User: The target is the bacterial chaperone NapD: MNISGVVVHTLPENAAALQEQIAALAGVEVHATQDDGRMVITIEDTPEIGPAETLMQVQNLPGVLSAAMIYNYCDE
The starting antibody Fv, numbered sequentially along each chain, is: VH: EVKLDETGGGLVQPGRPMKLSCVASGFTLSEYFMNWVRQSPEKGLEWVAQIFYVDGEDETYYSDSVKGRFTISRDDSKSSVYLQMNNLRVEDMGIYYCTGGEEDFDYWGQGTSVTVSS VL: DVVMTQTPLSLPVSLGDQASISCRSSQSFSKSLSKQPLRWYLQKPGQSPKVLIYKASKLESGVPDRFSGSGSGTDFTLKISRVEAEDLGVYFCSQHLLFSITFGGGTKLEIK

In silico complex, binder last:
């Protein structure tokens, strides 16, 4: 099982709504936020799709400025 | 061999600034997460600030206790990470460690002591 | 915020005893994973912390195999099968995810 740490940039005014939408995606948890609209999330594998596809869904949400995968954790 | 060496600590009065430096050797700063972590008897180990390079720019993060007062930065040409501390408070005193790494490794310097006293 | 709670605060032992230190996090890193990026550090007197264990149970290179880490979810344990004099110091656990970094309060291992 792989889990990836991802930093997401949003405009501060959009952050609360986007946090809710992002947390609703399968395999995604929101772990920390900043008042400037940045947040760290984790993305893990699901039976249906992998982390790369989930990351693309985050990147494509209206109001997401960027999302970059910068940490990997593998539960062996 | 990786080495992190902190300098710049000392005695400072409340409300005054101080700048810490961390020189890295055997370590490419832009490839890793760099942190400042402080230690005091009252509060133990506390994460202070982080810097890492992503998508062509530095990302910086701060704990709530220092946000707005402290600035982390780096200079690759000097293999150095800095912590500019403004408006220091008594609760900021402690040993400040420079750390660097990723999920699978973690290097710490020897620490530099910061004393905040009138 | 995640809170890391260590017990005991002080652990006096005789050389050769087994030692066991507990770390509990207020929430799990992931609902799906049994383990999290939990680290154990040893800080010897006058030194900076040095990592012993990554990922709850993986020993850092050069760490003796008398050290072991176990646990999952929110409850984690560090064990020393036979305490030696060089094991003296303060042990910290840490949960570590980017700028979401939290340390336990420490456990002082003291030789009687």
């Amino acid at each position: 099982m792989n889990i990836s740490g991802v930093v997401v940039h949003t405009l501060p005014e959009n952050a609360a709504a986007l946090q809710e939408q992002i947390a609703a995606l399968a395999g995604v948890e929101v772990h920390a936020t900043q008042d400037d609209g940045r947040m760290v999330i984790t993305i893990e594998d699901t039976p249906e799709i992998g982390p790369a596809e989930t990351l693309m869904q985050v990147q494509n949400l209206p109001g997401v400025l960027s999302a970059a995968m910068i940490y990997n954790y593998c539960d062996e | 061999e990786v080495k992190l060496d902190e300098t710049g600590g000392g005695l400072v009065q409340p409300g005054r600034p101080m700048k810490l430096s961390c020189v890295a050797s055997g370590f490419t700063l832009s490839e890793y997460f760099m942190n400042w972590v402080r230690q005091s008897p009252e509060k133990g180990l506390e994460w202070v600030a982080q810097i890492f390079y992503v998508d062509g720019e530095d990302e910086t993060y701060y704990s709530d206790s220092v946000k707005g007062r402290f600035t982390i930065s780096r200079d690759d040409s000097k293999s150095s990470v800095y912590l500019q501390m403004n408006n220091l408070r008594v609760e900021d005193m402690g040993i400040y460690y420079c750390t660097g790494g990723e999920e699978d490794f973690d290097y710490w310097g020897q620490g530099t002591s910061v004393t905040v006293s009138s | 915020d995640v809170v890391m709670t260590q017990t005991p605060l002080s652990l006096p032992v005789s050389l050769g005893d087994q030692a066991s230190i507990s770390c509990r996090s207020s929430q799990s890193f992931s609902k799906s994973l049994s383990k999290q990026p939990l680290r154990w550090y040893l800080q010897k007197p006058g030194q900076s912390p040095k990592v012993l264990i990554y990922k709850a149970s993986k020993l850092e290179s050069g760490v003796p195999d008398r050290f072991s880490g176990s646990g999952s979810g929110t409850d984690f344990t560090l064990k020393i099968s036979r305490v030696e004099a060089e094991d003296l110091g303060v042990y910290f656990c840490s949960q570590h995810l980017l700028f979401s970094i939290t340390f336990g309060g420490g456990t002082k291992l003291e030789i009687k």

Advisor: All structures and outcomes here are computed, not measured.

User: What comes of arginine in place of light Ser32, lysine in place of light Ser34 and tryptophan in place of light Pro37?

Advisor: The serines hydrogen-bond to NapD's Glu44 and Asp75 respectively; the proline grazes Tyr73. The ranking barely moves, so nothing is kept. Arginine reaches target Met1 and pairs with Glu44, perhaps offsetting the other two positions' lost contacts.

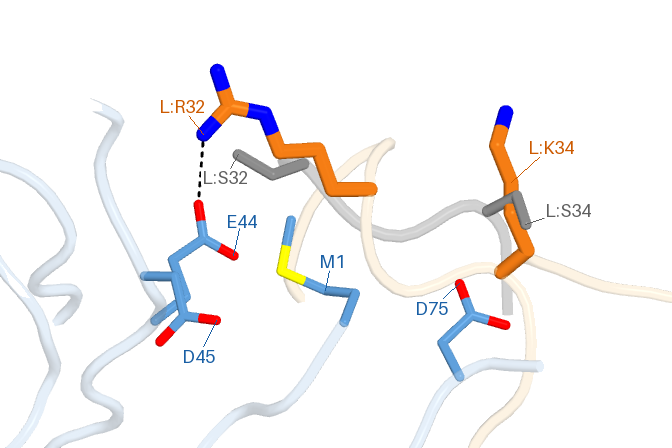
Light Arg32 and Lys34 are shown with target Glu44 and Asp75, with old side chains gray, new ones orange and the target blue. In every panel, a dashed line is a polar contact in that particular model; a bond that most other predictions lack is treated as absent in the text.

User: And tyrosine in place of light Phe29, arginine in place of light Ser32 and leucine in place of light Pro37?

Advisor: Phenylalanine's backbone bonds to target His31, serine bonds to Glu44, and proline skims Tyr73. This ranks higher, becoming the best design so far. The pose shifts: tyrosine meets target His31, leucine meets Tyr73, and arginine lies against Met1 and Ile3, pairing with Asp75. Since the previous round also had arginine, tyrosine or leucine probably contributes.

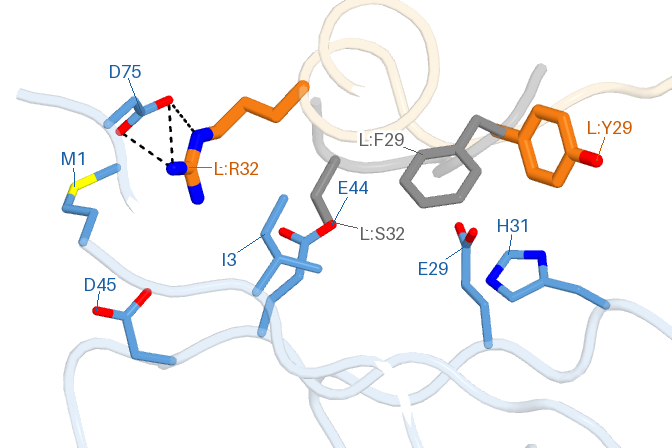
Light Arg32 and Tyr29 appear with target Met1, His31 and Asp75, the old binder overlaid on the new pose.

User: What about tyrosine in place of heavy Phe33, aspartate in place of light Tyr29 and threonine in place of light Leu98?

Advisor: On NapD, phenylalanine contacts Ile70 and Tyr71, tyrosine His31, and leucine Val40 and Ile70. The calculation disfavors the change. Aspartate sits near target Glu29, suggesting repulsion, while threonine and the new tyrosine bring polar groups to hydrophobic Ile70.

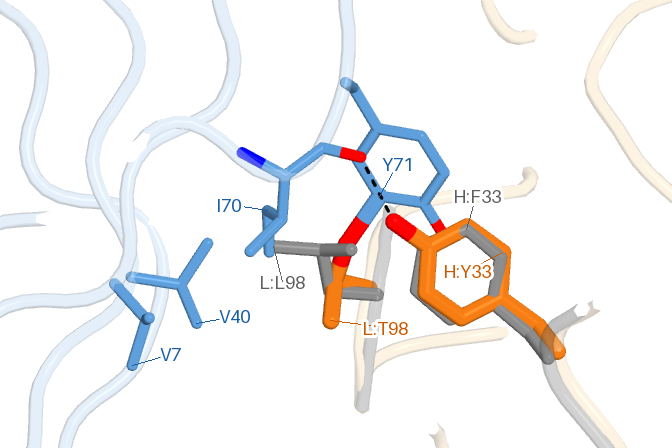
Light Thr98 and heavy Tyr33 are drawn with target Val40, Ile70 and Tyr71.

User: How about aspartate in place of heavy Glu103, glycine in place of light Ser30 and isoleucine in place of light Leu97?

Advisor: Glutamate engages target Tyr71, serine Glu44, and leucine His31, Val40, Thr42 and Tyr73. The set is predicted to be harmless, but is not kept. Isoleucine retains target His31 and Val40 while the other two largely let go; a new bond from heavy Asp104 to target Tyr71 may compensate.

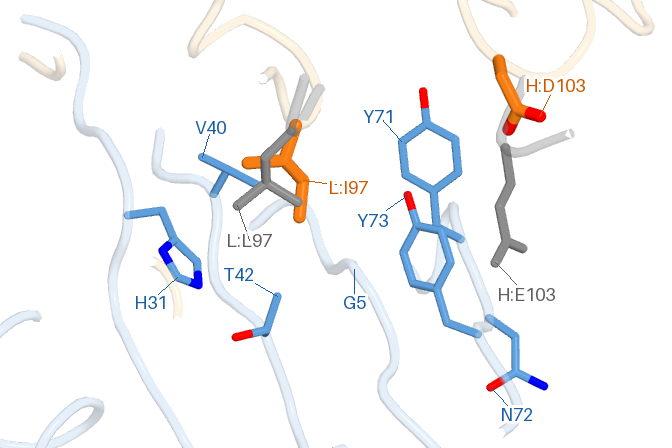
Light Ile97 and heavy Asp103 appear with target His31, Val40 and Tyr71.

User: Suppose we put arginine in place of heavy Glu59, lysine in place of light Arg32 and proline in place of light Phe99?

Advisor: Glutamate bonds to target His9 and Arg38, arginine pairs with Asp75, and phenylalanine covers Gln34 and Val40. The variant ranks far lower. No reliable pose emerges, so repulsion from target Arg38 and loop distortion by proline are only guesses.

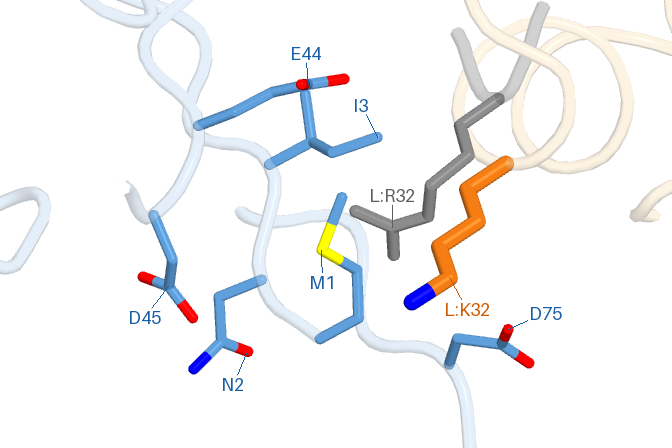
The lysine substitution at light 32 is shown with target Met1, Glu44 and Asp75.

User: And lysine in place of heavy Glu102, glycine in place of heavy Glu103 and leucine in place of light Gln36?

Advisor: Both glutamates make backbone hydrogen bonds with target Tyr71; glutamine rests against Tyr73. This design is predicted to bind more tightly and carries forward. Lysine and glycine only brush target Tyr71, but leucine spans Ile3, Tyr73 and Asp75. Extra packing, or less negative charge facing an acidic target, may help.

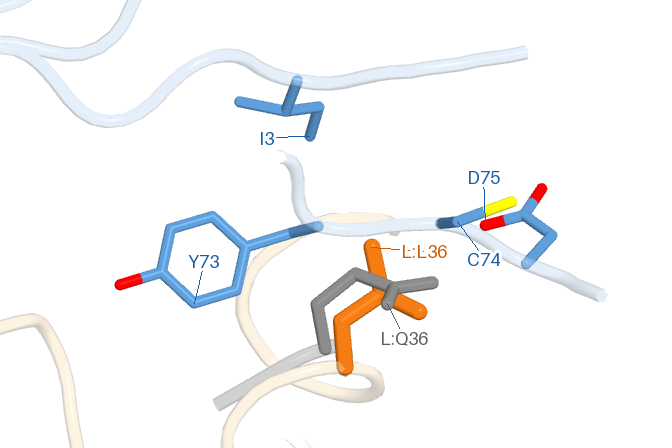
Light Leu36 is drawn with target Ile3, Tyr73 and Asp75.

User: What of arginine in place of heavy Tyr53 and leucine in place of light Ser100?

Advisor: Tyrosine has no lasting contact, and serine grazes target Ala32. The pair is predicted to be helpful, and both stay. Arginine remains unengaged, while leucine reaches target His31, Ala32 and Val40, plausibly burying more hydrophobic surface.

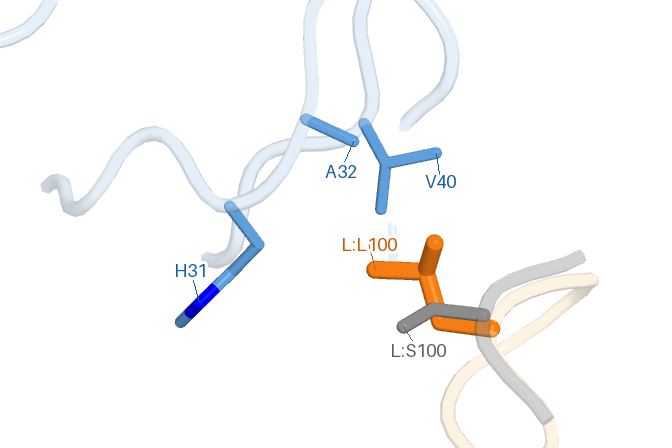
Light Leu100 appears with target His31, Ala32 and Val40.

User: Next, tryptophan in place of heavy Glu59, valine in place of heavy Lys102 and phenylalanine in place of heavy Gly103?

Advisor: Glutamate holds target His9 and Arg38, lysine now bonds to Tyr71 through the backbone, and glycine skims Tyr71 and Tyr73. The result ranks lower. Tryptophan finds target Val7 and the others meet Tyr71, apparently too little to repay the lost polar bonds.

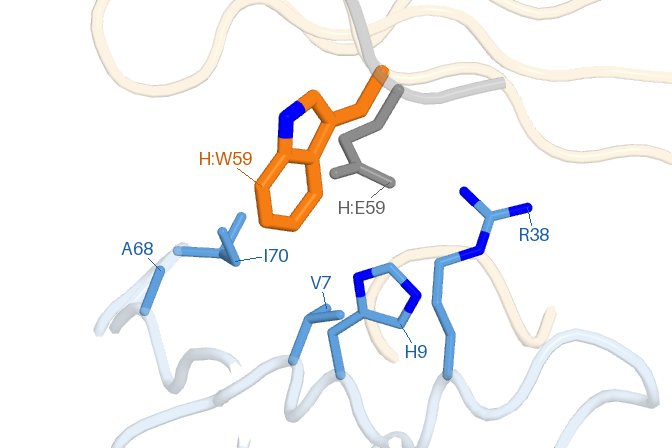
Heavy Trp59 is shown with target Val7, His9 and Arg38.

User: And glutamine in place of heavy Glu59, leucine in place of heavy Lys102 and glutamine in place of light Leu97?

Advisor: Glutamate bonds to target His9 and Arg38, lysine to Tyr71, and leucine covers the patch around Val40. Predicted binding is far weaker. Heavy Gln59 hydrogen-bonds to target Arg38 without a salt bridge, the new leucine keeps only packing, and light Gln97 nearly disengages. Lost charge pairing and burial could both matter.

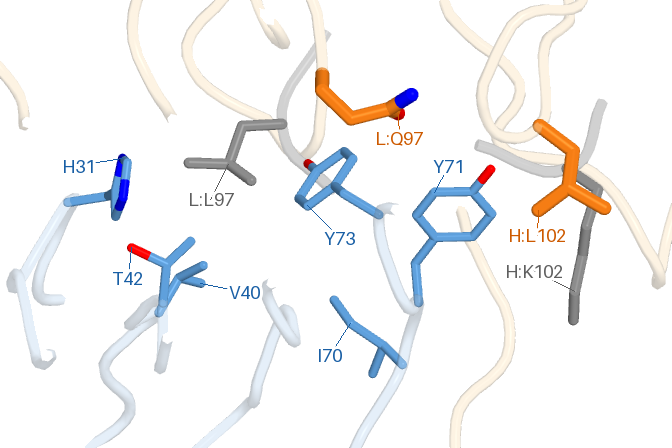
Light Gln97 and heavy Leu102 appear with target Val40, Tyr71 and Tyr73.

User: How about aspartate in place of heavy Gly56, serine in place of heavy Asp58 and tyrosine in place of light His96?

Advisor: Only histidine reaches NapD, brushing Tyr73. Favored by the calculation, this becomes the best design so far. The new aspartate meets target Ile70; serine and tyrosine add no contacts. The benefit may be indirect: heavy Arg53 now bonds to target Ile70's backbone, and light Lys58 pairs with target Glu76.

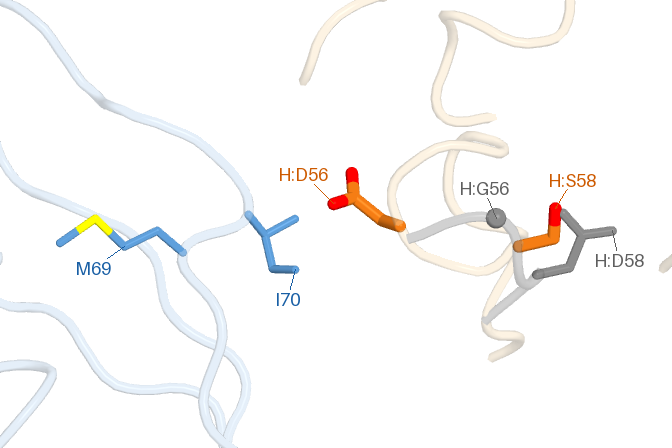
Heavy Asp56 and Ser58 appear with target Met69 and Ile70, the old binder overlaid on the new pose.

User: What about tryptophan in place of heavy Phe52, glycine in place of heavy Arg53 and leucine in place of light Phe99?

Advisor: In order, these touch target Val7 and Ile70; Ile70's backbone; and Gln34, Met39 and Val40. The round is predicted to be harmful. Tryptophan keeps the same partners, but glycine loses the bond and leucine retains only target Val40, probably loosening both patches.

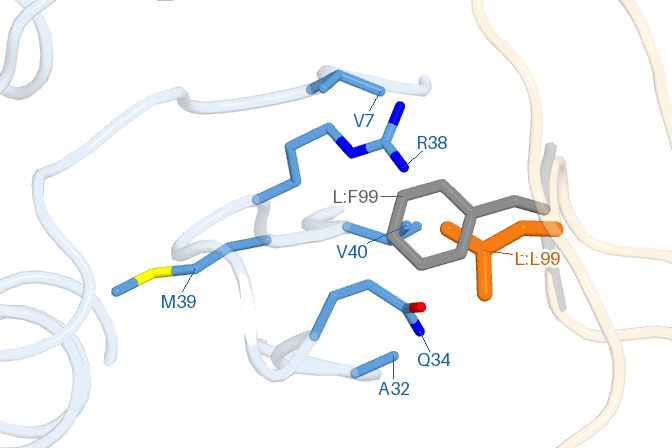
Light Leu99 is drawn with target Gln34, Met39 and Val40.

User: And lysine in place of heavy Gly103, isoleucine in place of light Tyr29 and valine in place of light Leu98?

Advisor: Glycine grazes target Tyr71, tyrosine meets His31, and leucine spans Gly5, Val6, Val40 and Ile70. This ranks much lower. Lysine scarcely engages and isoleucine keeps target His31. Valine touches target Val40 and Tyr71 but seems too short for leucine's other partners.

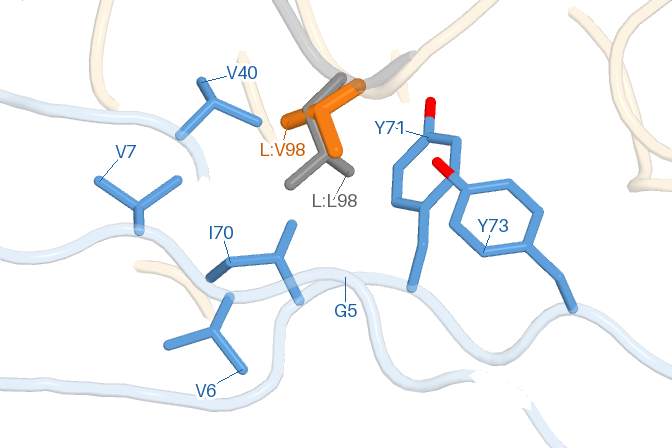
Light Val98 appears with target Gly5, Val6, Val40 and Ile70.

User: What follows from threonine in place of light Arg32, phenylalanine in place of light Leu33 and tyrosine in place of light Leu97?

Advisor: Arginine now pairs with target Glu44 and Asp75; the leucines cover Ile3 and the Val40 patch respectively. The variant is predicted to bind more weakly. Both aromatics add contacts, but threonine keeps only target Met1. Lost salt bridges or disturbed neighboring packing may outweigh the gains.

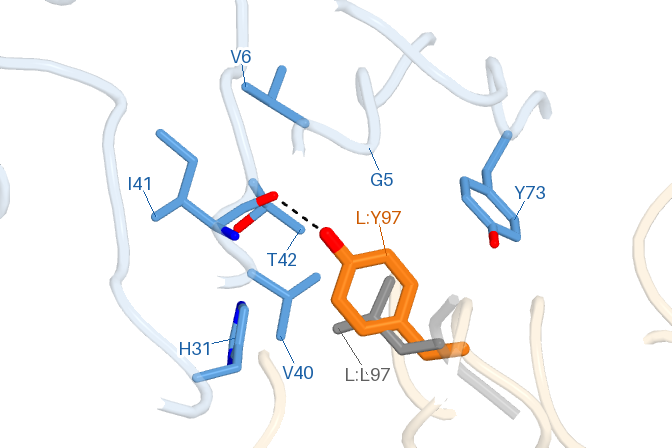
Light Tyr97 is shown with target His31, Val40 and Ile41.

User: Next, proline in place of light Tyr29, aspartate in place of light Lys55 and proline in place of light Tyr96?

Advisor: The tyrosines meet target His31 and, faintly, Tyr73; lysine bonds to the backbone of Cys74 and Asp75. The calculation strongly disfavors this set. All three replacements make only glancing contact. NapD's acidic tail may repel aspartate, and the prolines may bend their loops.

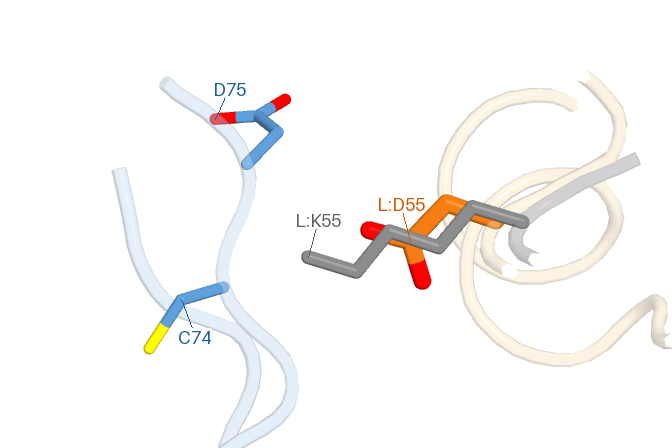
Light Asp55 appears with target Cys74 and Asp75.

User: And leucine in place of light Arg32, isoleucine in place of light Leu37 and tyrosine in place of light Leu98?

Advisor: Arginine bridges target Glu44 and Asp75, while the leucines lie against Tyr73 and the Val40–Ile70 surface respectively. The design ranks far lower. Isoleucine keeps its contact and tyrosine bonds to the backbone of target Gly5 and Val6, but the salt bridges vanish. That loss and tyrosine's bulk are plausible causes.

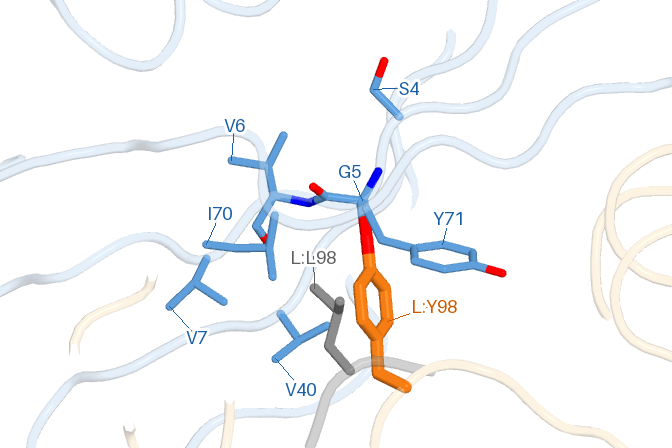
Light Tyr98 is drawn with target Gly5, Val6 and Ile70.

User: How about isoleucine in place of light Phe99 and phenylalanine in place of light Leu100?

Advisor: Phenylalanine covers target Gln34, Met39 and Val40; leucine covers His31 and Ala32. Weaker binding is predicted. Isoleucine loses target Met39 and the new phenylalanine finds no stable partner, suggesting that shape matters beyond hydrophobicity.

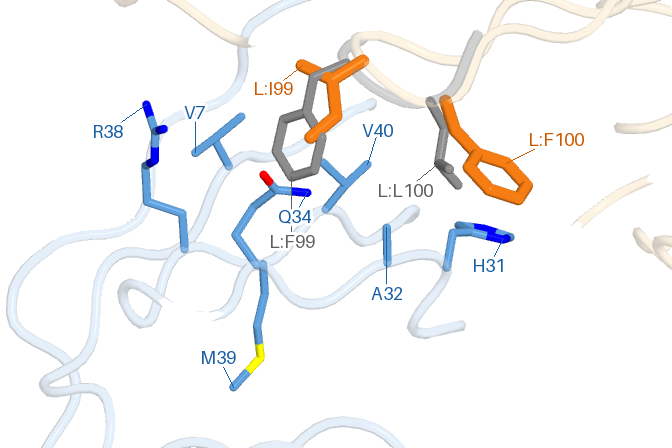
Light Ile99 and Phe100 appear with target His31, Ala32 and Met39.

User: What of arginine in place of light Leu37, tyrosine in place of light Lys55 and serine in place of light Leu97?

Advisor: Both leucines touch target Tyr73, the second also His31, Val40 and Thr42; lysine bonds to Cys74 and Asp75. These substitutions are predicted to be very harmful. Tyrosine reaches target Tyr73, but arginine and serine disengage, likely because polar side chains suit this surface poorly.

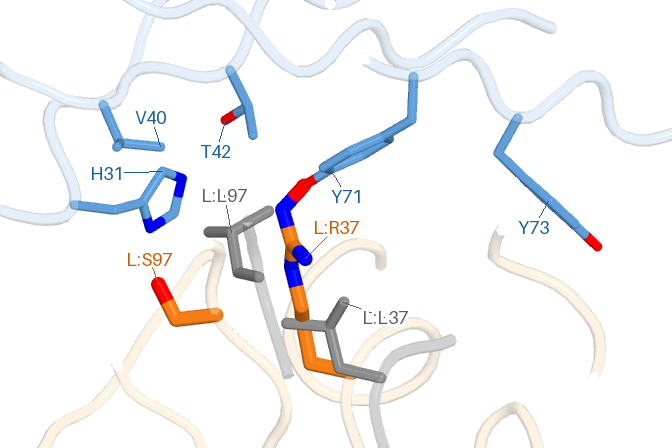
Light Ser97 and Arg37 are shown with target Val40 and Tyr73.

User: Which design is best overall?

Advisor: The design from round ten, which also carries the substitutions of rounds two, six and seven, ranks far higher than the start: VH: EVKLDETGGGLVQPGRPMKLSCVASGFTLSEYFMNWVRQSPEKGLEWVAQIFRVDDESETYYSDSVKGRFTISRDDSKSSVYLQMNNLRVEDMGIYYCTGGKGDFDYWGQGTSVTVSS VL: DVVMTQTPLSLPVSLGDQASISCRSSQSYSKRLSKLLLRWYLQKPGQSPKVLIYKASKLESGVPDRFSGSGSGTDFTLKISRVEAEDLGVYFCSQYLLFLITFGGGTKLEIK

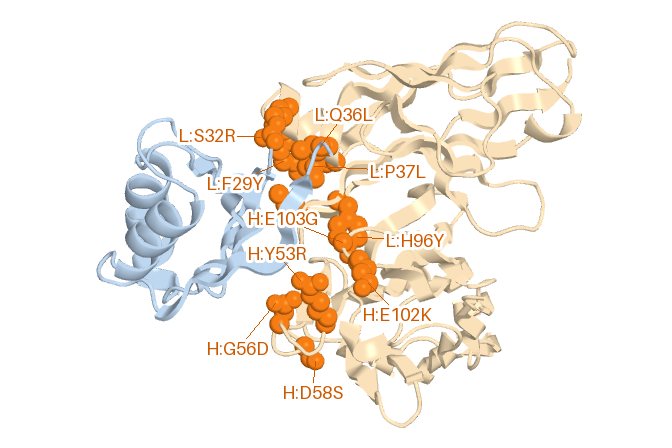
The whole complex shows NapD in pale blue, the binder in pale orange and its changed side chains as orange spheres.

User: What does NapD want from a binder?

Advisor: Substitutions came in groups, so individual roles are inferred. The predictions favor a fitted hydrophobic center: light Leu97, Leu98, Phe99 and Leu100 against target His31, Val40, Ile70 and their neighbors, with light Leu36 and Leu37 on target Tyr73 and light Tyr29 on target His31.

Around it they favor complementary charges: heavy Glu59 for target Arg38, and light Arg32, Lys55 and Lys58 for target Glu44 and the acidic tail. Heavy Arg53 adds a bond to target Ile70's backbone.

They disfavor designs that remove those charges, put aspartate near NapD's acids, introduce proline into contacting loops, or make the center polar, smaller or bulkier, even when new contacts appear.